The target was a UPF0033 domain-containing protein from Ktedonobacterales: MEGSNTTIRPDKILDLGTEGCSRLLENIADALVDLAPGQVLLVIANDPAAPLDIKVWSRTTGNTLLQANLIENQYLIQKKRS

The starting antibody Fv, numbered sequentially along each chain, was: VH: QVQLQESGPGLVKPSETLSLTCTVSGFSISGYALHWVRQAPGKGLEWLGVIISLGITNYNTPFTSRLTISVDTSKNQFSLKLSSVTAADTAVYYCARSTELYIDHWGQGTLVTVSS VL: EIVLTQSPDFQSVTPKEKVTITCRASQSIGSDLHWYQQKPDQSPKLLIKHASTLQSGIPSRFSGSGSGTDFTLTINSLEAEDAATYYCQQFYTPDGTFGQGTKLEIK

The two are predicted to dock like this:
Amino acid sequence: MEGSNTTIRPDKILDLGTEGCSRLLENIADALVDLAPGQVLLVIANDPAAPLDIKVWSRTTGNTLLQANLIENQYLIQKKRS
Amino acid sequence: QVQLQESGPGLVKPSETLSLTCTVSGFSISGYALHWVRQAPGKGLEWLGVIISLGITNYNTPFTSRLTISVDTSKNQFSLKLSSVTAADTAVYYCARSTELYIDHWGQGTLVTVSS
Amino acid sequence: EIVLTQSPDFQSVTPKEKVTITCRASQSIGSDLHWYQQKPDQSPKLLIKHASTLQSGIPSRFSGSGSGTDFTLTINSLEAEDAATYYCQQFYTPDGTFGQGTKLEIK
């Protein structure tokens, strides 16, 4: 059984299912609005473009991609600290 | 059937801008990360950059000041512009798409020669 | 930047023999390492994704293994058509990189 043995618990869960690329990053940004700096969002996204889109977006925006599980299509994103 | 095809001038003068277009068929570019990769004669593969959704780009560090990648979704095309070229920019240029962090399809490649 | 270092740079090989090519990453990249084959005057072709998953349509004599920093591509019974240059590649970071390549020639 391959899997992440994470102890990180998200502060919010965003389940996008198969939401397309053009709305993936907008939905993530919107979900982060309600979080305090340093809080963690769990994103579930089945879009095959999501892994690279999220990695590039994370670098560009300064929000940290803590973990990417490509088997479960789950991404842990920490809201940047001011 | 998924296909990518590069097009553009094969000869560019030094200091000018190299401009290429990748025309794709068999898929919508809005669903994939899209890449440019080049290969100088007799040399290895060099990743230039990627464009993802919302027009967000990430360029290989040596190219950040000279490279522009853009997309035209209405034409199912994306393009490359590389400014201020020198002989060192002579290469075969490939467009490519990726999914799940790997490139699954490559264009045929087009040779661009930078010469006076 | 993640540097991928392949070994050897060049190998002259005999048909039907087992051939092993390595790729070493400068830091751990999990299993996000992919292998491509490029024959002369052709575009690269995906062979193996995520270190060990064989791409559809690729002969079973090709296999991949490894995780972390050390990865191996194996050709279990070399055929003449396998003469090509092989590249490893990663997108563990958003800055994709290729190894420098390994060229195989048939003796």

All structures and effects on binding were computed rather than measured.

The heavy I56M variant was predicted to be a roughly equivalent binder. In CDR-H2, isoleucine had only grazed target L25, V56, W57 and T60, whereas the longer, more flexible methionine settled against W57 and T60. The closer fit brought no evident advantage, so the starting design remained the template, the best design so far and the basis for the next substitution.

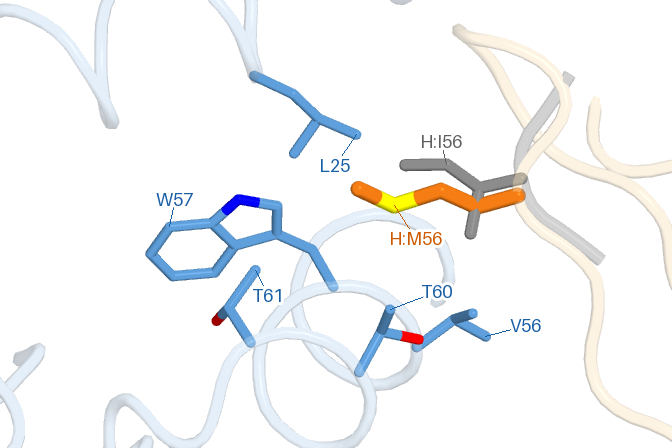
Heavy I56M is shown with the old side chain in gray, the new one in orange, and target L25, V56, W57, T60 and T61 in blue. Throughout, dashed lines are the polar contacts of just the one model drawn; only those that persist from model to model count as bonds in the text.

For light D32E + F91W + Y92K, the prediction was far worse. In CDR-L1, light E32 formed a salt bridge with target K55 and rested on target L70, which aspartate had only brushed. In CDR-L3, light W91 still lay against target L52, and light K92 kept the backbone hydrogen bond to target K55. These contacts did not explain the loss, although a bulkier ring or a positive charge near the target lysine may have been costly.

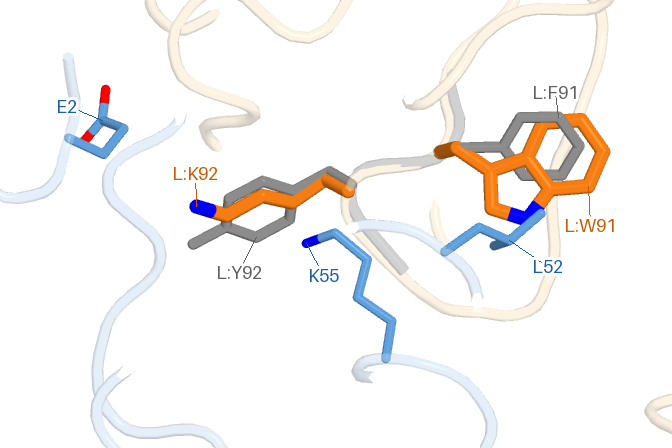
Light F91W + Y92K is shown with target E2, L52 and K55.

Introduced into the template, light D32L weakened predicted binding. Leucine packed against target L70, where aspartate had made only glancing contact. Pairing two leucines would ordinarily seem favorable, so the result suggested that a polar side chain suited this position better than added hydrophobic contact did.

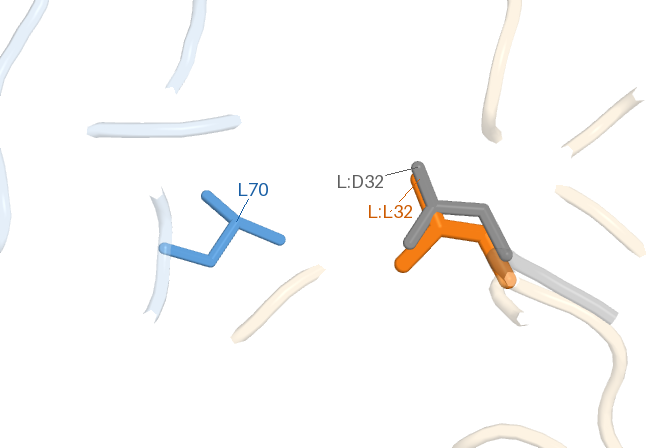
Light D32L is shown beside target L70.

The light P94N variant was predicted to be a severely impaired binder. The CDR-L3 proline had lain against K55, V56 and R59 on a target helix, and with asparagine the complex could not be modelled reliably. Proline both restricts the backbone and presents a nonpolar ring, and the loss of either property may have mattered.

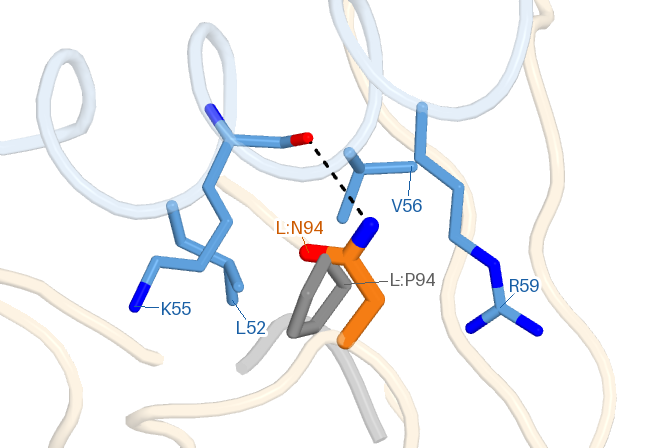
Light P94N is shown with target L52, K55, V56 and R59.

For heavy I52L + light D32K + light P94K, the computed result was far worse. Heavy I52 in CDR-H2 had packed against target D53 and V56, light D32 had skimmed target L70, and light P94 had met the target helix. No dependable binding arrangement emerged for the variant. Losing the proline was a plausible cause, given light P94N, but the new lysines might also have been repelled by target K55 and R59.

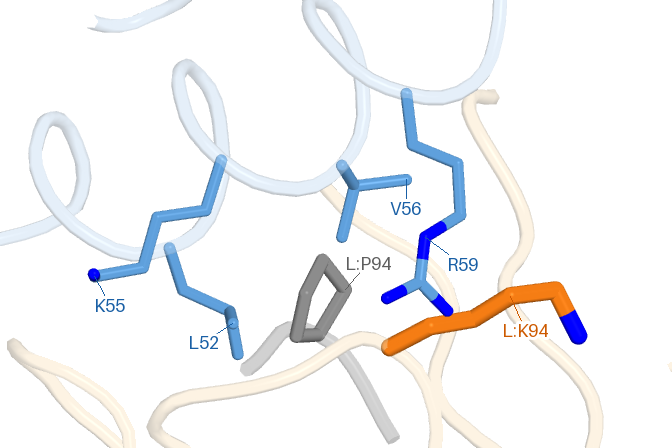
Light P94K is laid onto the earlier design's pose, near target L52, K55, V56 and R59.

Placed in the template, heavy T99Y + light F91W + light Y92K reduced predicted binding. In CDR-H3, heavy Y99 packed against target P48, which threonine had scarcely reached, and heavy E100 gained contact with target P51. Light W91 and K92 preserved the contact with target L52 and the backbone bond to target K55, so the contacts again offered no explanation. Both variants carrying this light-chain pair had fared poorly, which cast suspicion on the pair without isolating either member.

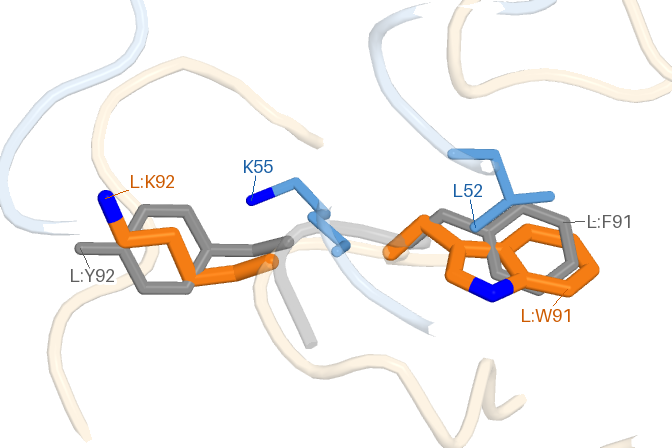
Light F91W + Y92K is shown with target L52 and K55.

The heavy G31R + T99I + L101Y variant was predicted to be an improved binder. In CDR-H1, glycine had only brushed target C21, D47 and A49, whereas arginine formed a salt bridge with D47. Heavy I99 settled against target P48, and heavy Y101 covered the same target P51, L52, K55 and L70 as leucine had, but with a broad aromatic ring. Heavy E100 also gained contact with target P51, and light F91 a backbone hydrogen bond to target K55. No substitution could be credited alone, and all three entered the new template.

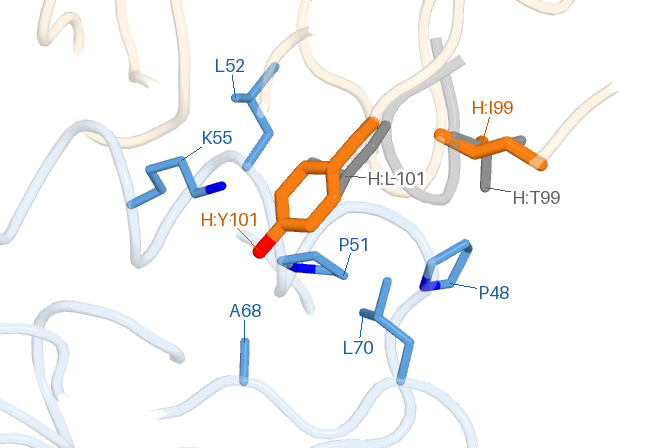
Heavy T99I + L101Y is shown with target P48, P51, L52, K55, A68 and L70.

For heavy S53T + E100G + Y101L, the prediction was worse. In CDR-H2, serine had touched target C21 and hydrogen-bonded to target D53, while threonine lay against target L25 instead. Heavy G100 kept the backbone-to-backbone bond with target P48, which needs no side chain, but lost the packing on target P51. Heavy L101 reached the same residues as tyrosine, yet the bond from light F91 to target K55 disappeared. Any of these losses could have contributed.

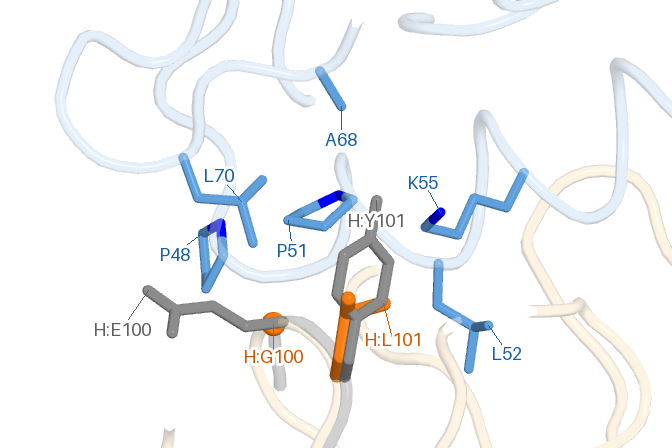
Heavy E100G + Y101L is shown with target P48, P51, L52, K55, A68 and L70.

Swapped into the template, light D32N strengthened predicted binding. Aspartate had no persistent target contact in this background, whereas asparagine hydrogen-bonded to target E2. The amide is similar in size to the carboxylate but is neutral and can donate a hydrogen bond, which probably suited the acidic partner. Leucine had also removed the charge, but offered no such donor. Light N32 was carried forward.

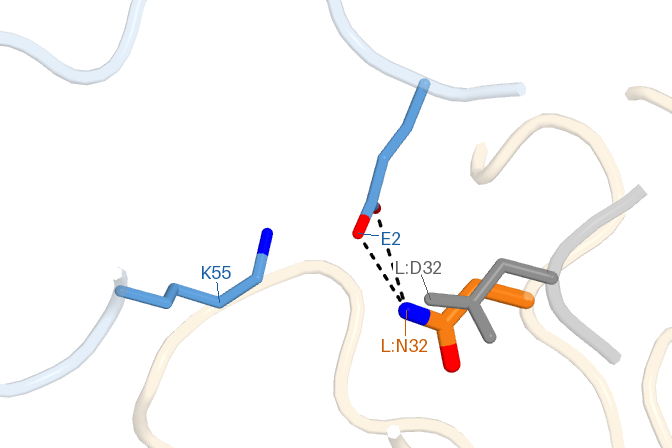
Light D32N is shown with target E2 and K55.

The heavy Y101L variant was predicted to be a much poorer binder. Leucine retained target P51, L52, K55 and L70 but lost the packing and hydrogen bond that tyrosine made with target E2 in this template. Heavy I52 also lost target W57, and heavy E100 lost target P51 and L70. New contacts from heavy A33 to target L52 and from heavy N58 to target V56 did not compensate. This reversal isolated the value of tyrosine, whose ring and hydroxyl may have helped to seat the surrounding loops.

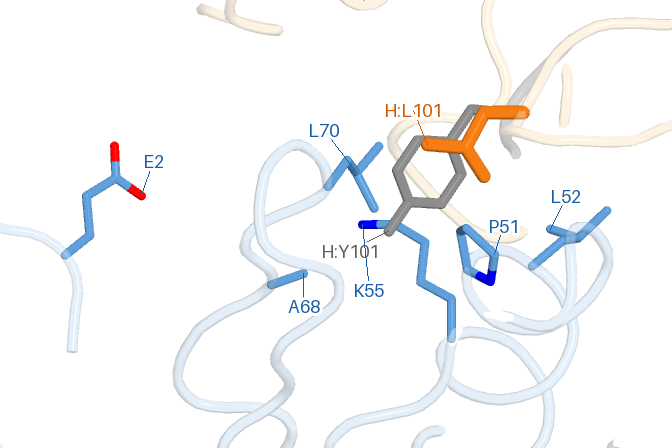
Heavy Y101L is shown with target E2, P51, L52, K55, A68 and L70.

For heavy A33P, the computed result was better. The CDR-H1 alanine had only grazed target L52 and D53, while proline fitted against target A49 and L52. Its compact ring probably filled space beside these nonpolar helix residues and may also have stiffened the loop. Heavy P33 joined the template.

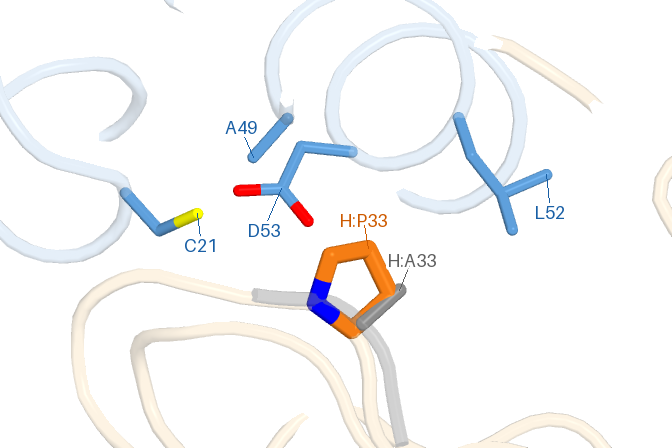
Heavy A33P is shown with target C21, A49, L52 and D53.

Introduced together, heavy I56H + E100M + Y101K sharply weakened predicted binding. In the template, heavy I56 had rested on target T60, heavy E100 had bonded to the backbone of target P48 and touched L70, and heavy Y101 had covered its usual patch. The variant could not be placed on the target with confidence. A lysine facing a largely nonpolar surface beside target K55 was a likely liability, although its effect was not separated from the others.

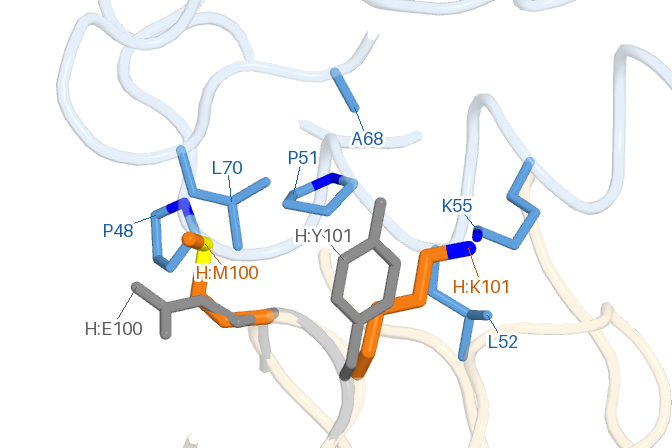
Heavy E100M + Y101K is laid onto the earlier design's pose, near target P48, P51, L52, K55, A68 and L70.

The heavy R31H variant was predicted to bind about as well as the template. By this stage arginine lay against target G20 and no longer formed the salt bridge with target D47, while histidine only brushed target A49. Arginine therefore seemed not to be essential, but the template was left unchanged.

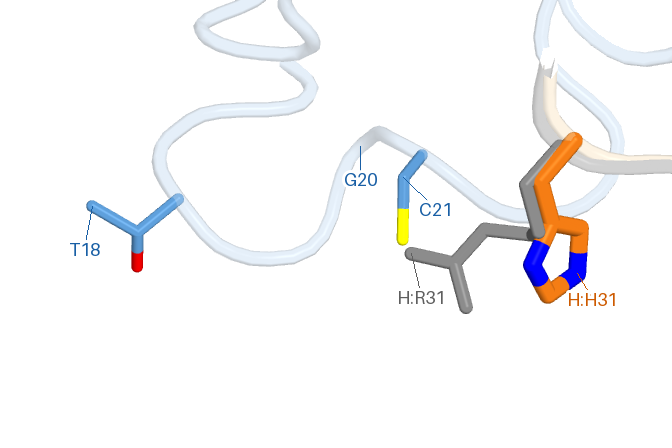
Heavy R31H is shown with target T18, G20 and C21.

For light F91G + Y92W + D95R, the prediction was far worse. Light F91 had packed against target L52, both it and light Y92 had made backbone hydrogen bonds to target K55, and light D95 had formed a salt bridge with target R59. The variant yielded no trustworthy model of the complex. Glycine removed an aromatic ring and could have loosened CDR-L3, while arginine put like charges where opposite ones had paired. Either change, or the bulkier tryptophan, might have been responsible.

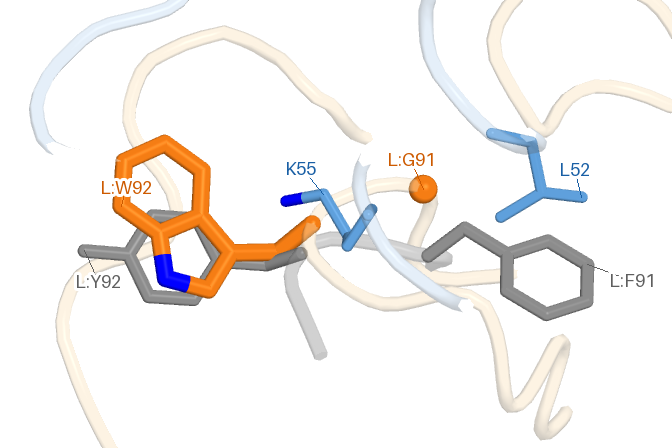
Light F91G + Y92W is laid onto the earlier design's pose, near target L52 and K55.

Placed in the template, heavy R31W impaired predicted binding. Tryptophan gave up the contact with target G20 and only skimmed target C21, D47 and A49. Histidine had lost the same contact without evident cost, so the likelier problem was a large, rigid ring that found no surface to settle against.

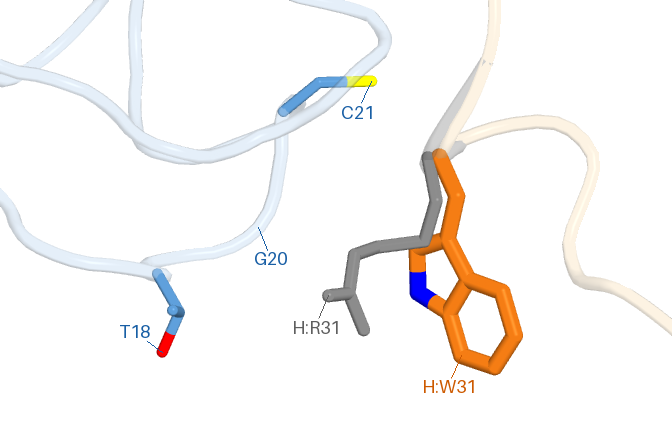
Heavy R31W is shown with target T18, G20 and C21.

The heavy R31S + N58H + Y101L variant was predicted to be a poorer binder. Heavy S31 exchanged the contact with target G20 for faint ones with target C21 and A49. In CDR-H2, heavy H58 packed against target R59, which asparagine had hardly reached. Heavy L101 kept the partners of tyrosine, but heavy E100 lost target L70 and light F91 lost its backbone bond to target K55. The result agreed with the earlier cost of heavy Y101L alone, while leaving the effects of the other substitutions unresolved.

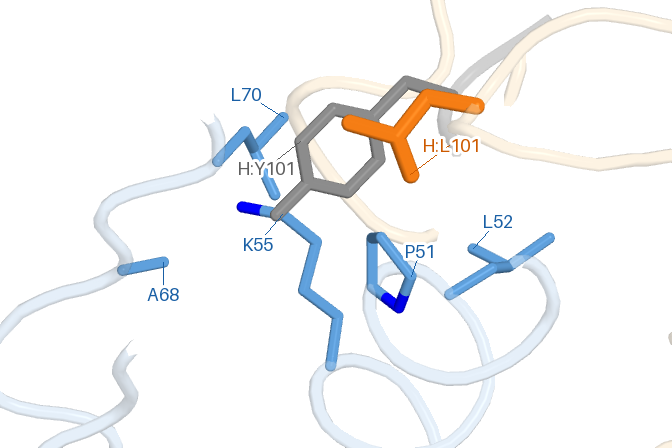
Heavy Y101L is shown with target P51, L52, K55, A68 and L70.

The best design overall carried heavy G31R + A33P + T99I + L101Y and light D32N. Its interface was modelled with confidence, and it was predicted to bind far better than the starting design.

Its sequence was: VH: QVQLQESGPGLVKPSETLSLTCTVSGFSISRYPLHWVRQAPGKGLEWLGVIISLGITNYNTPFTSRLTISVDTSKNQFSLKLSSVTAADTAVYYCARSIEYYIDHWGQGTLVTVSS VL: EIVLTQSPDFQSVTPKEKVTITCRASQSIGSNLHWYQQKPDQSPKLLIKHASTLQSGIPSRFSGSGSGTDFTLTINSLEAEDAATYYCQQFYTPDGTFGQGTKLEIK

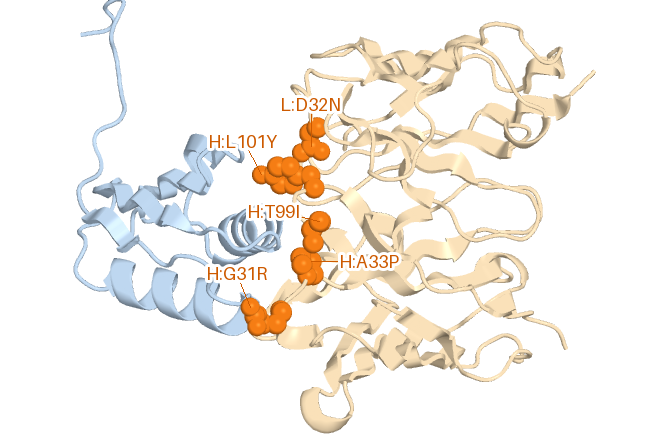
The whole final complex is shown with the target in pale blue, the binder in pale orange, and the side chains that differ from the start as orange spheres.

The predictions favored a binder that covered the target surface around P51, L52, K55 and L70 with ring-shaped side chains. Tyrosine at heavy 101 had the clearest support, and proline at heavy 33 added packing on target A49 and L52. Light F91 also met target L52, while proline at light 94 lay against target K55, V56 and R59. Aliphatic residues lined the surroundings, with heavy I52 on target D53, V56 and W57, heavy L54 on target L25 and E26, heavy I56 on target T60, and heavy I99 on target P48, although most were never tested singly.

The favored polar contacts were backbone hydrogen bonds from heavy E100 to target P48 and from light F91 and Y92 to target K55, together with an acidic side chain at light 95 opposite target R59. At light 32 a small neutral amide was preferred, even though its bond to target E2 did not persist in the final model. Heavy 31 accepted arginine or histidine, and heavy 56 isoleucine or methionine.

The predictions argued against replacing light P94, putting leucine at heavy 101 or light 32, and placing tryptophan at heavy 31. Less directly, since the evidence came from combined substitutions, they disfavored altering light F91 and Y92 or adding positive charge near target K55 and R59. Extra contact alone did not reliably improve predicted binding.